Mutating an antibody against an SH3 domain-containing protein

Our target is an SH3 domain-containing protein from Sphaerosporella brunnea, whose residues I write without a prefix: MTDLAINTNSLFKASLQRLLAELEFLHANGLVTDEAHATIQQGLARSREKLQIVKFVVTCAFAHTKKGEAELEVAKGQVLEVLDDHNKHWFMGRVRGGDGKVGWAPKNKFRTGE

We start from this antibody Fv, with heavy (H:) and light (L:) chains each numbered sequentially: VH: QVQLQHSGGGLEQPGGSLRISCAASGFPVEYYAMSWVRQAPGKGLQWVSTISSYGESTHYADSVRGRFTVSRDTSKNMVYLQMNSLRVEDTALYYCVKRSAGFAFWGQGTLVTVSS VL: DIQMTQSPATLSVSPGETVTLSCRASQSIGSILAWYRHKAGQAPMILVSGASTRASGAPARFSGSGYGTEFTLTITSLQSEDFAVYYCLQTLQYPFTFGQGTKVEVK

In silico complex, binder last:
Amino acid sequence: MTDLAINTNSLFKASLQRLLAELEFLHANGLVTDEAHATIQQGLARSREKLQIVKFVVTCAFAHTKKGEAELEVAKGQVLEVLDDHNKHWFMGRVRGGDGKVGWAPKNKFRTGE
Amino acid sequence: QVQLQHSGGGLEQPGGSLRISCAASGFPVEYYAMSWVRQAPGKGLQWVSTISSYGESTHYADSVRGRFTVSRDTSKNMVYLQMNSLRVEDTALYYCVKRSAGFAFWGQGTLVTVSS
Amino acid sequence: DIQMTQSPATLSVSPGETVTLSCRASQSIGSILAWYRHKAGQAPMILVSGASTRASGAPARFSGSGYGTEFTLTITSLQSEDFAVYYCLQTLQYPFTFGQGTKVEVK
Repeated sequence: MTDLAINTNSLFKASLQRLLAELEFLHANGLVTDEAHATIQQGLARSREKLQIVKFVVTCAFAHTKKGEAELEVAKGQVLEVLDDHNKHWFMGRVRGGDGKVGWAPKNKFRTGE
Repeated sequence: QVQLQHSGGGLEQPGGSLRISCAASGFPVEYYAMSWVRQAPGKGLQWVSTISSYGESTHYADSVRGRFTVSRDTSKNMVYLQMNSLRVEDTALYYCVKRSAGFAFWGQGTLVTVSS
Repeated sequence: DIQMTQSPATLSVSPGETVTLSCRASQSIGSILAWYRHKAGQAPMILVSGASTRASGAPARFSGSGYGTEFTLTITSLQSEDFAVYYCLQTLQYPFTFGQGTKVEVK
């Protein structure tokens, strides 16, 4: 019965996604200044990370065989939902349509701008 | 100082594919909605596509839906437009646009020509 | 879809004149309307957002007004760089739509 209860992270994620959409709308219409908008976006960075808001997606160009439990197995053509990209060498994310595991994948295995 | 630098334009045949790119500096691309706007020769401005600030919300003009894909790479601060199944009517100057109050900042555009 | 209709299609005027350009929306868009000047060979330049707020960097001779379905852009004392095509844009809802443009040309 508790496993069938509302997942509070799902509620918070949906709420944050609505907030981001409304912030974009108000800013795009001049009701939030550029400075305030940037400050609010920075203030939301940790919440976006904790609630696994997807930053962008990338497509695997070369298969990656995981070399540890923290890494993802990614096949050529699979899409990675990127959650964090500030590490120089690694994306943190999950394979779209996979088992939902969050883990690390090397950036050099993905096609992003060529 | 906001800058939008275009690349990837050129000549392609009908049915072909082309990717155009926009390098942003002075702001993080993931904080803003980013749009593509085009102008065909002798025609007015036409909105093509928008990618929202976060998440996977993307929007397309009917004339390009299913053929074009807008995306970004926040680690390189780039926005892309992948154009597949190109048609002669896709010939245009393509602008990358940062949304602020209105379509406030425009790149100088990149020309895409589709002809046999 | 919201259609934007600009009038006149072409306006022939002399430098120094004051002109008013019109834009009509097929349904109410409130104040979610922007105006652009587009000179050949250059990127479009935003002049007004929110129907009446002059954009940063836009010359003071530009002013906008309107609400709902009827909008105007007024250009006082036309300068040489103002001979261009002008567009209105609604961004209330997708698809975002431009008007077809008003060409302002020298008489």

None of these binders has been made or tested, so every structure and binding effect is a prediction.

The first trial is H:Y31→D/H:S53→N/L:I32→F. In CDR-H1, H:Y31 rests against Q41 and hydrogen-bonds through its backbone to H37 and Q41. H:S53 in CDR-H2 hydrogen-bonds to E24, and L:I32 in CDR-L1 lies against N29. With these mutations, predicted binding weakens sharply. The variant has no reliable bound structure, so we cannot read its contacts, though trading an aromatic ring for a short carboxylate plausibly costs packing.

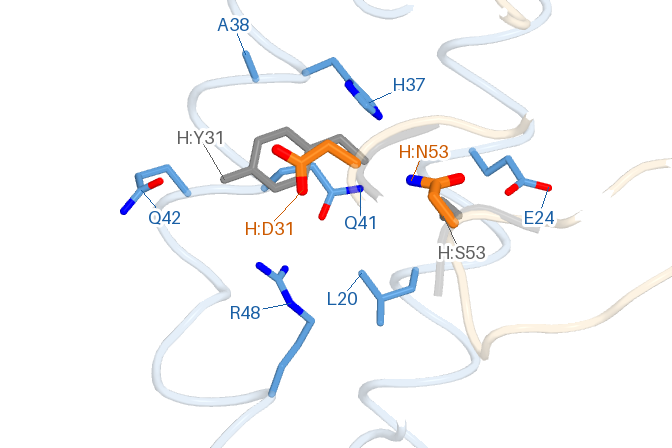
H:Y31→D/H:S53→N overlaid on the parent's pose near E24, H37 and Q41, with old side chains gray, new ones orange and target residues blue. Only one of the repeated predictions is pictured each time, with dashes for its possible hydrogen bonds; some don't hold up in repeat predictions, and the text doesn't count them.

Next comes H:S53→E/H:A101→P. The serine is that partner of E24, while H:A101 in CDR-H3 only grazes H27, A28 and G30. I'd call this pair a heavy loser for predicted binding. Its placement is uncertain, but glutamate might repel E24, and proline might distort the loop.

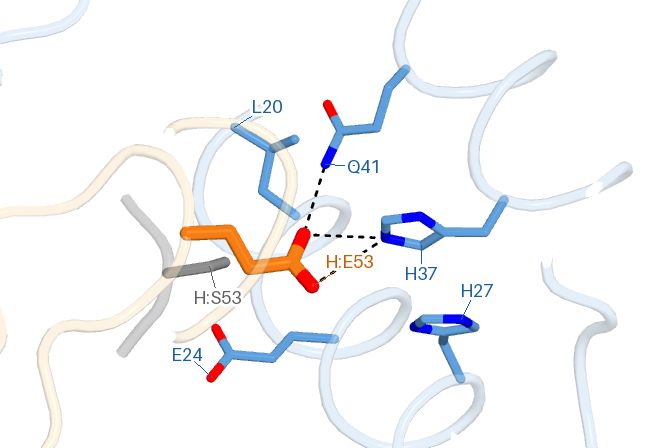
H:S53→E near E24, H37 and Q41.

Trial three, H:S100→D/H:G102→K, is all in CDR-H3. H:S100 hydrogen-bonds to D34, and H:G102 makes a backbone-to-backbone hydrogen bond with A28. The computed call on binding is unfavorable. No dependable pose emerges. Aspartate would put like charges together at D34, and lysine may not fit where backbones come so close.

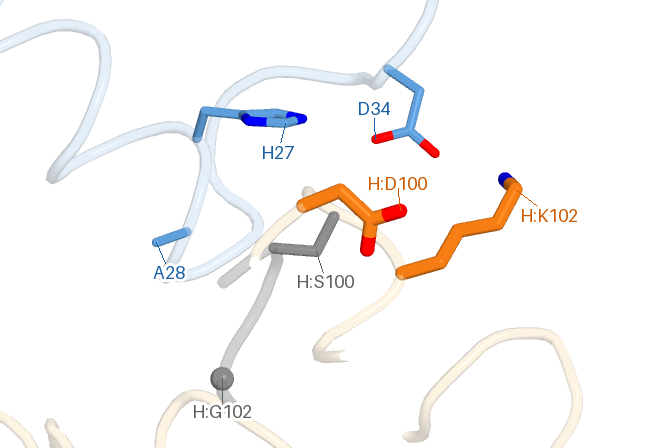
H:S100→D/H:G102→K near H27, A28 and D34.

Now take H:E30→R/H:G102→S. H:E30 in CDR-H1 just reaches K55, and the glycine bonds to A28. This combination is predicted to disfavor binding. Without a trustworthy pose, I can only suggest that arginine is unwelcome near a lysine, or that even serine crowds A28.

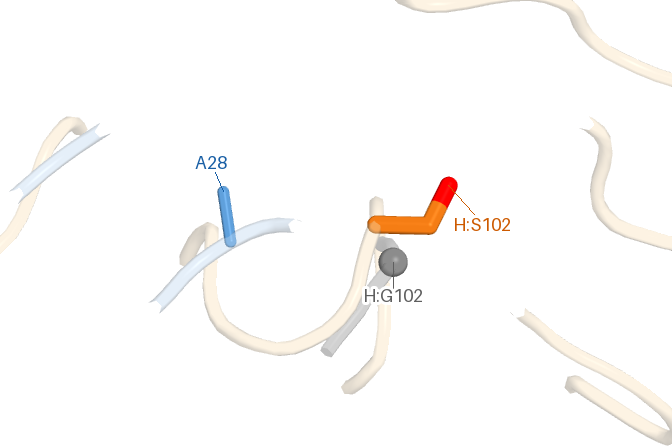
H:G102→S overlaid on the parent's pose beside A28.

Trial five, H:Y31→H/H:S100→G, replaces the ring against Q41 and the hydroxyl bonded to D34. With these mutations, modelled binding weakens. The complex is poorly defined, but glycine has no side chain to offer D34, and histidine may cover less of the helix than tyrosine.

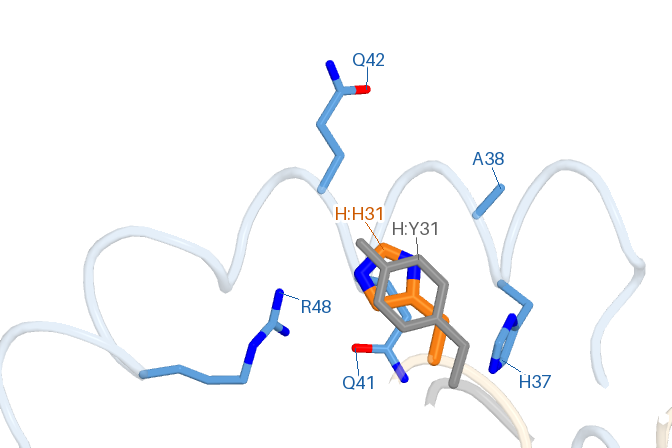
H:Y31→H near H37, A38 and Q41.

Then we have H:A101→Q alone, at the alanine that skims H27, A28 and G30. I'd call it roughly neutral for predicted binding. Glutamine settles against G30, but H:S100 loses its bond to D34, and framework residue H:S75 loses hold of D85. The gain and losses may cancel, and we keep the alanine.

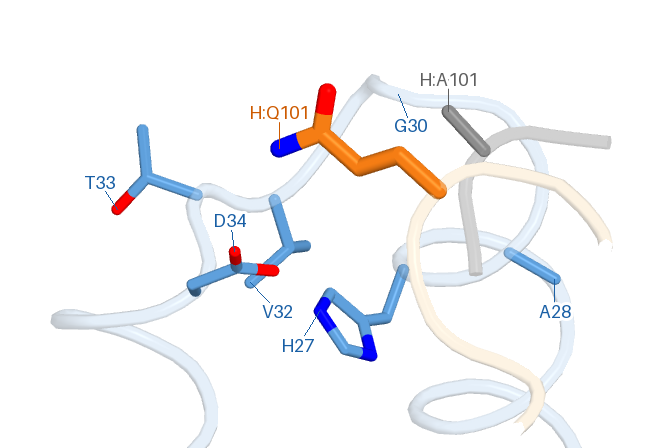
H:A101→Q near H27, A28, G30 and D34.

Trial seven is H:Y31→T/H:S52→L/L:I32→M. The tyrosine lies on Q41, H:S52 in CDR-H2 brushes E24, and the isoleucine meets N29. Here the computed verdict on binding is strongly unfavorable. There is no credible pose to inspect. Threonine may be too short to replace the ring, or leucine too bulky beside E24.

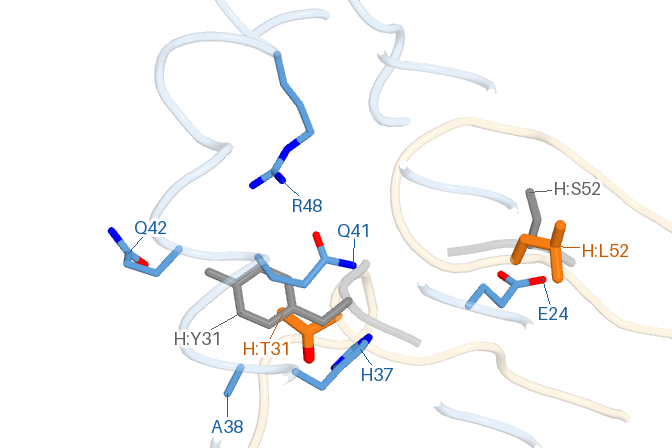
H:Y31→T/H:S52→L overlaid on the parent's pose near E24, H37 and Q41.

Consider H:Y31→V/H:Y54→Q/H:R99→V. Besides the tyrosine on Q41, this changes H:Y54 in CDR-H2, which leans on L20 and R48 and hydrogen-bonds to R48. H:R99 in CDR-H3 has only glancing contact with H27 and A28. These changes strongly disfavor binding in the prediction. The pose is unresolved. Removing both aromatic rings is a plausible cause, but we cannot separate the mutations.

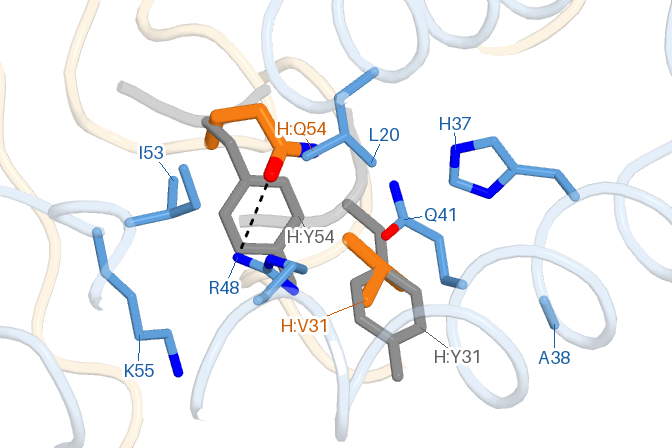
H:Y54→Q/H:Y31→V near L20, H37, Q41 and R48.

Trial nine is H:Y32→W/H:G102→F. H:Y32 in CDR-H1 sits against H27 and H37, and the glycine meets the backbone of A28. With this pair, binding is expected to weaken. We get no reliable structure, though either larger side chain could hold the antibody away from the helices.

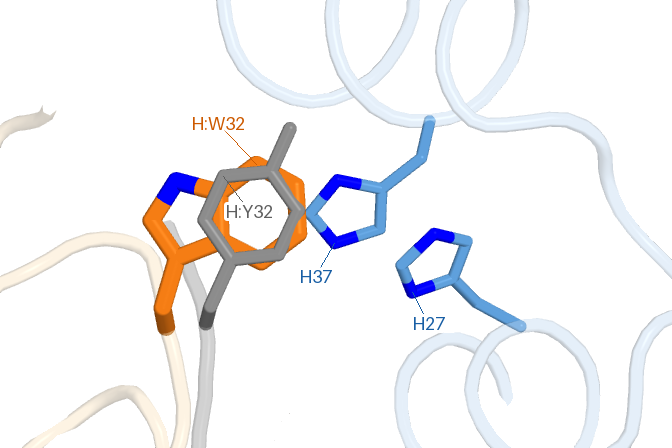
H:Y32→W beside H27 and H37.

Next is H:A33→F/H:Y54→F. H:A33 in CDR-H1 touches E24, and H:Y54 contacts L20 and R48. I'd call this a loser for predicted binding. Again the docking is uncertain. A rigid ring may be too much beside E24, and phenylalanine at H:54 lacks tyrosine's hydrogen-bonding hydroxyl.

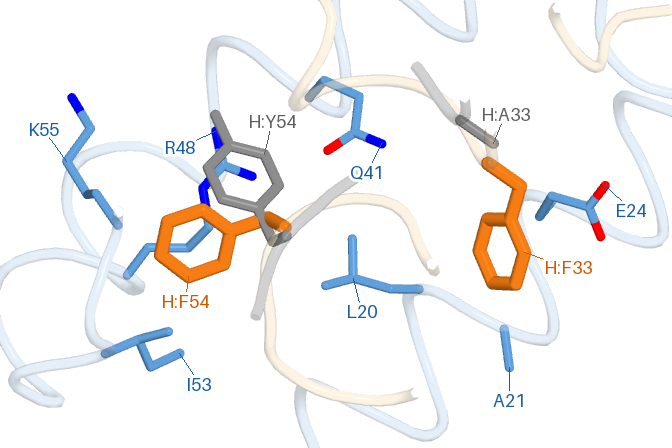
H:Y54→F/H:A33→F near L20, E24 and R48.

Trial eleven, H:Y31→S/H:S100→N/L:I32→V, alters the partners of Q41, D34 and N29, respectively. Its computed effect on binding is judged unfavorable. No pose can be trusted, but the shorter side chains at H:31 and L:32 probably give up packing, and asparagine may not reproduce serine's bond geometry.

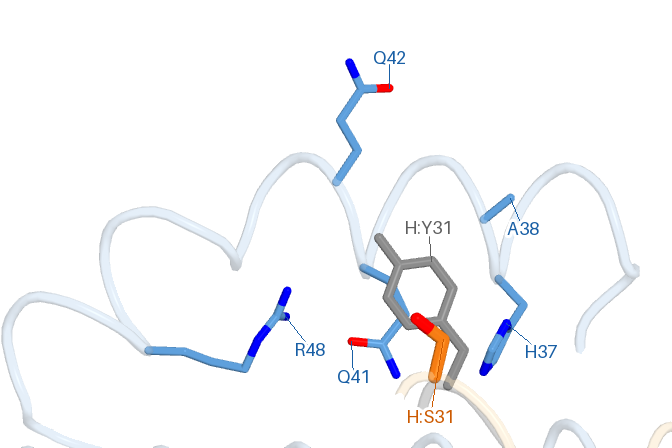
H:Y31→S near H37, A38 and Q41.

Now for H:S52→K/H:Y54→G/H:G102→S, which changes the light contact with E24, the ring on L20 and R48, and the glycine bonded to A28. This set is predicted to disfavor binding severely. The binding mode is unclear. Lysine could in principle pair with E24, but may be too long here, while glycine removes the whole ring from H:54.

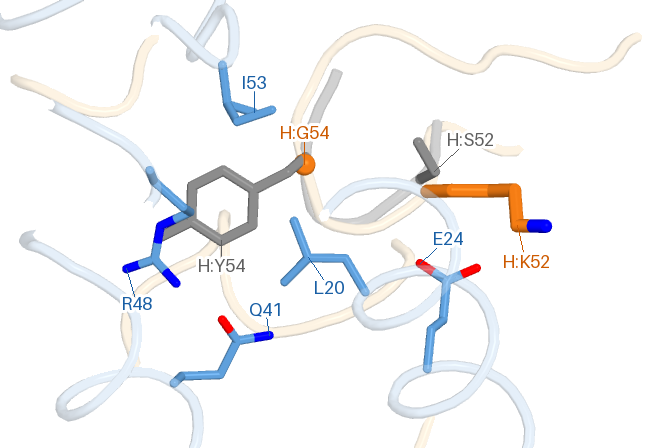
H:Y54→G/H:S52→K overlaid on the parent's pose near L20, E24 and R48.

Trial thirteen is H:S52→P/H:R99→V. Both old residues are marginal contacts, the serine with E24 and the arginine with H27 and A28. With this pair, predicted binding improves. Valine nestles against A28, while proline still only skims E24. Elsewhere, H:E30 gains a salt bridge to K55 and a hydrogen bond to H86, and framework H:D73 pairs with K107, although H:T74 leaves F56 and H:S75 leaves D85. I infer that the antibody reseats itself, perhaps as proline stiffens CDR-H2. The same valine appeared in trial eight, so its company matters. Both mutations enter the parent sequence.

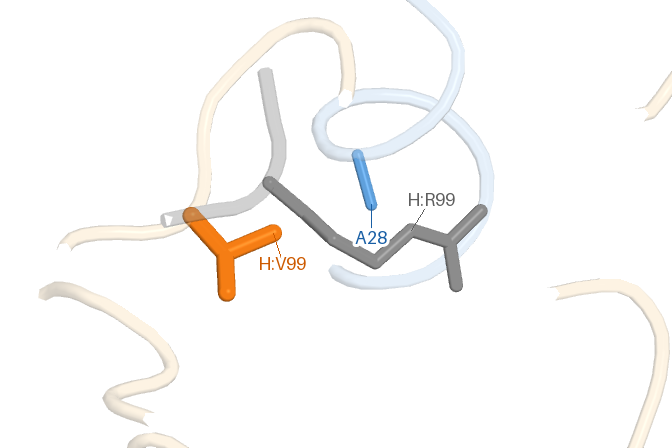
H:R99→V beside A28.

On that background we try H:Y32→F, removing the hydroxyl from the ring against H27 and H37. I'd call it a winner for predicted binding. Phenylalanine keeps those partners and adds D34 and A38. H:Y31 now also reaches A38, and framework H:Q82 bonds to the backbone of T112, though H:R19 comes near the like-charged R111. This single mutation earns the credit and is carried forward. A slimmer ring probably sits more snugly, which would also fit the earlier result with tryptophan.

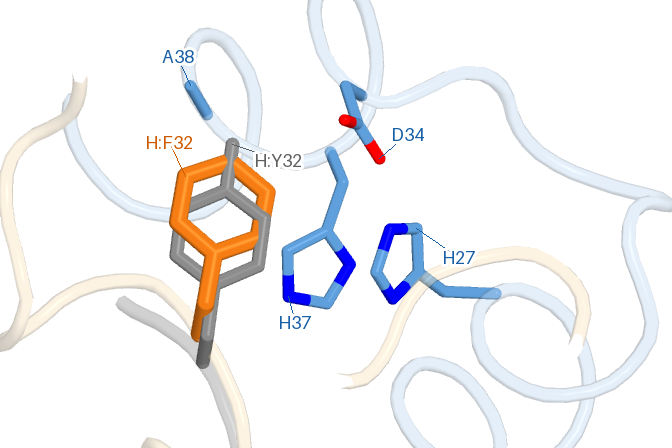
H:Y32→F among H27, D34, H37 and A38.

Trial fifteen is H:V99→M/H:A101→I. The valine rests on A28, and the alanine grazes H27, A28 and G30. The computed call on binding is very unfavorable. Isoleucine presses on G30, but methionine makes only faint contact with H27 and A28. In CDR-H2, H:Y54 moves from A21 to R48 and K55, and H:G55 loses its backbone bond to K55. H:R19 also comes off R111. Reshaping CDR-H3 seems to shift the wider interface, though either mutation could be responsible.

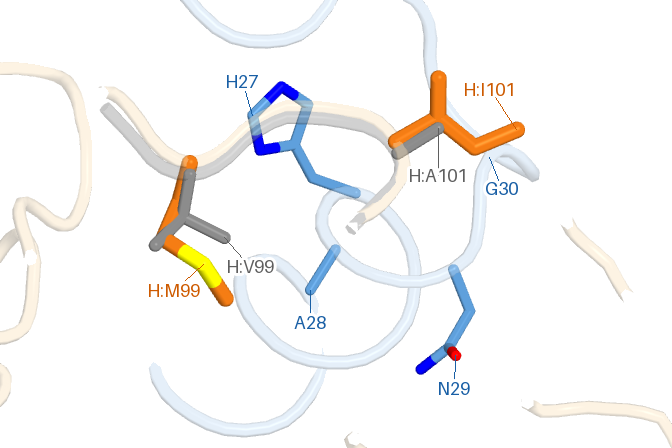
H:A101→I/H:V99→M near H27, A28 and G30.

Next, H:A33→L/H:G55→L changes the alanine against E24 and the glycine bonded to the backbone of K55. This pair favors binding in the prediction. H:L33 still contacts E24, while H:L55 bonds to the backbone of V54 and lies against V54 and V57. Covering those hydrophobic residues is the likely benefit, although neither leucine is tried alone. Both join the parent sequence.

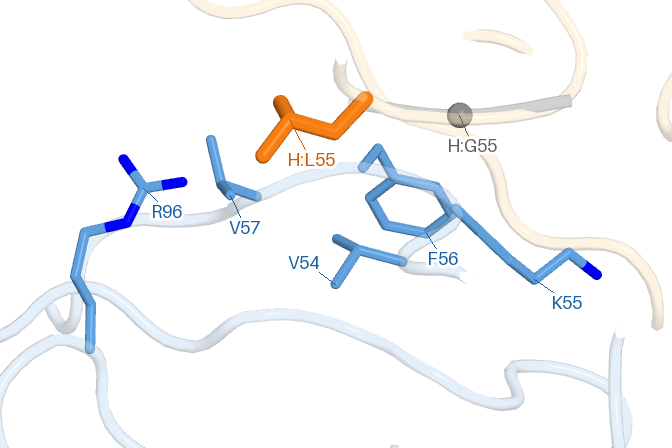
H:G55→L beside V54, K55, F56 and V57.

Trial seventeen is H:L33→A/H:S53→P/H:S57→G. The leucine touches E24, H:S53 now hydrogen-bonds to E24 and Q41, and H:S57 in CDR-H2 has no consistent target partner. With these mutations, modelled binding improves. H:A33 and H:P53 touch the target only lightly, and H:G57 has no stable contact. However, H:P52 now sits against E24, and H:E30 escapes the like-charged D85. So the serine's bonds are dispensable here, and its earlier replacements may have been too large or wrongly charged. The new residues' contacts don't explain the gain, which may come from loop shape. We keep all three.

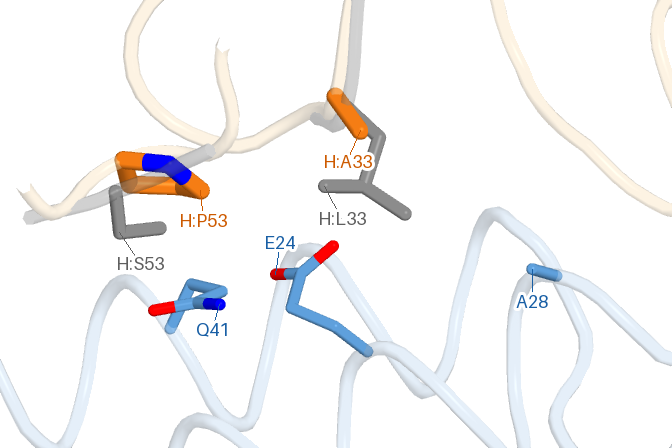
H:S53→P/H:L33→A near E24, A28 and Q41.

Trial eighteen is H:Y54→E. In this parent sequence, the tyrosine lies across L20, A21 and E24 and hydrogen-bonds to the backbone of A21. I'd call the mutation a major loser for predicted binding. No convincing pose remains. Glutamate probably gives up the ring's packing while bringing negative charge toward E24. Since the variants carrying glutamine, glycine or phenylalanine here also lost ground, both ring and hydroxyl may matter. The tyrosine stays.

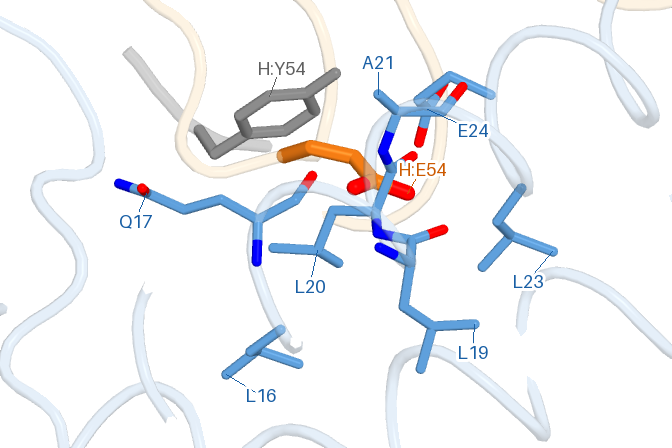
H:Y54→E overlaid on the parent's pose near L20, A21 and E24.

The best design overall is the one from trial seventeen: VH: QVQLQHSGGGLEQPGGSLRISCAASGFPVEYFAMSWVRQAPGKGLQWVSTIPPYLEGTHYADSVRGRFTVSRDTSKNMVYLQMNSLRVEDTALYYCVKVSAGFAFWGQGTLVTVSS VL: DIQMTQSPATLSVSPGETVTLSCRASQSIGSILAWYRHKAGQAPMILVSGASTRASGAPARFSGSGYGTEFTLTITSLQSEDFAVYYCLQTLQYPFTFGQGTKVEVK

It differs from the start by H:Y32→F/H:S52→P/H:S53→P/H:G55→L/H:S57→G/H:R99→V. It is predicted to bind far better, with a confidently modelled interface.

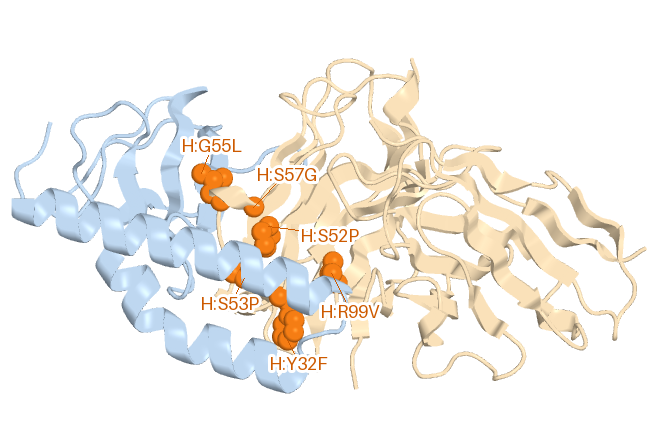
The final complex, with the target pale blue, the binder pale orange and side chains that differ from the start as orange spheres.

So what does this target want? On its helices, the predictions favor aromatic rings: tyrosine at H:54 across L20, A21 and E24, phenylalanine at H:32 against H27, D34, H37 and A38, and tyrosine at H:31 over A38, Q41 and Q42. The evidence is firmest for H:32 and H:54, where single mutations isolate the effect. They also favor leucine at H:55 against V54, F56 and V57, and compact prolines at H:52 and H:53 near E24. Around A28 they favor valine at H:99 and glycine at H:102, with serine at H:100 bonding to D34 and isoleucine at L:32 against F25 and N29.

The favored design also matches charges, pairing H:E30 with K55, H:D73 with K107, H:K98 with D34 and H:R19 with E114, while its heavy-chain framework lies against F56 and D85. The predictions argue against acidic side chains facing E24 or D34, against removing the tyrosines at H:31 and H:54, and against adding a side chain at H:102, though most of these warnings come from mutations made in combination.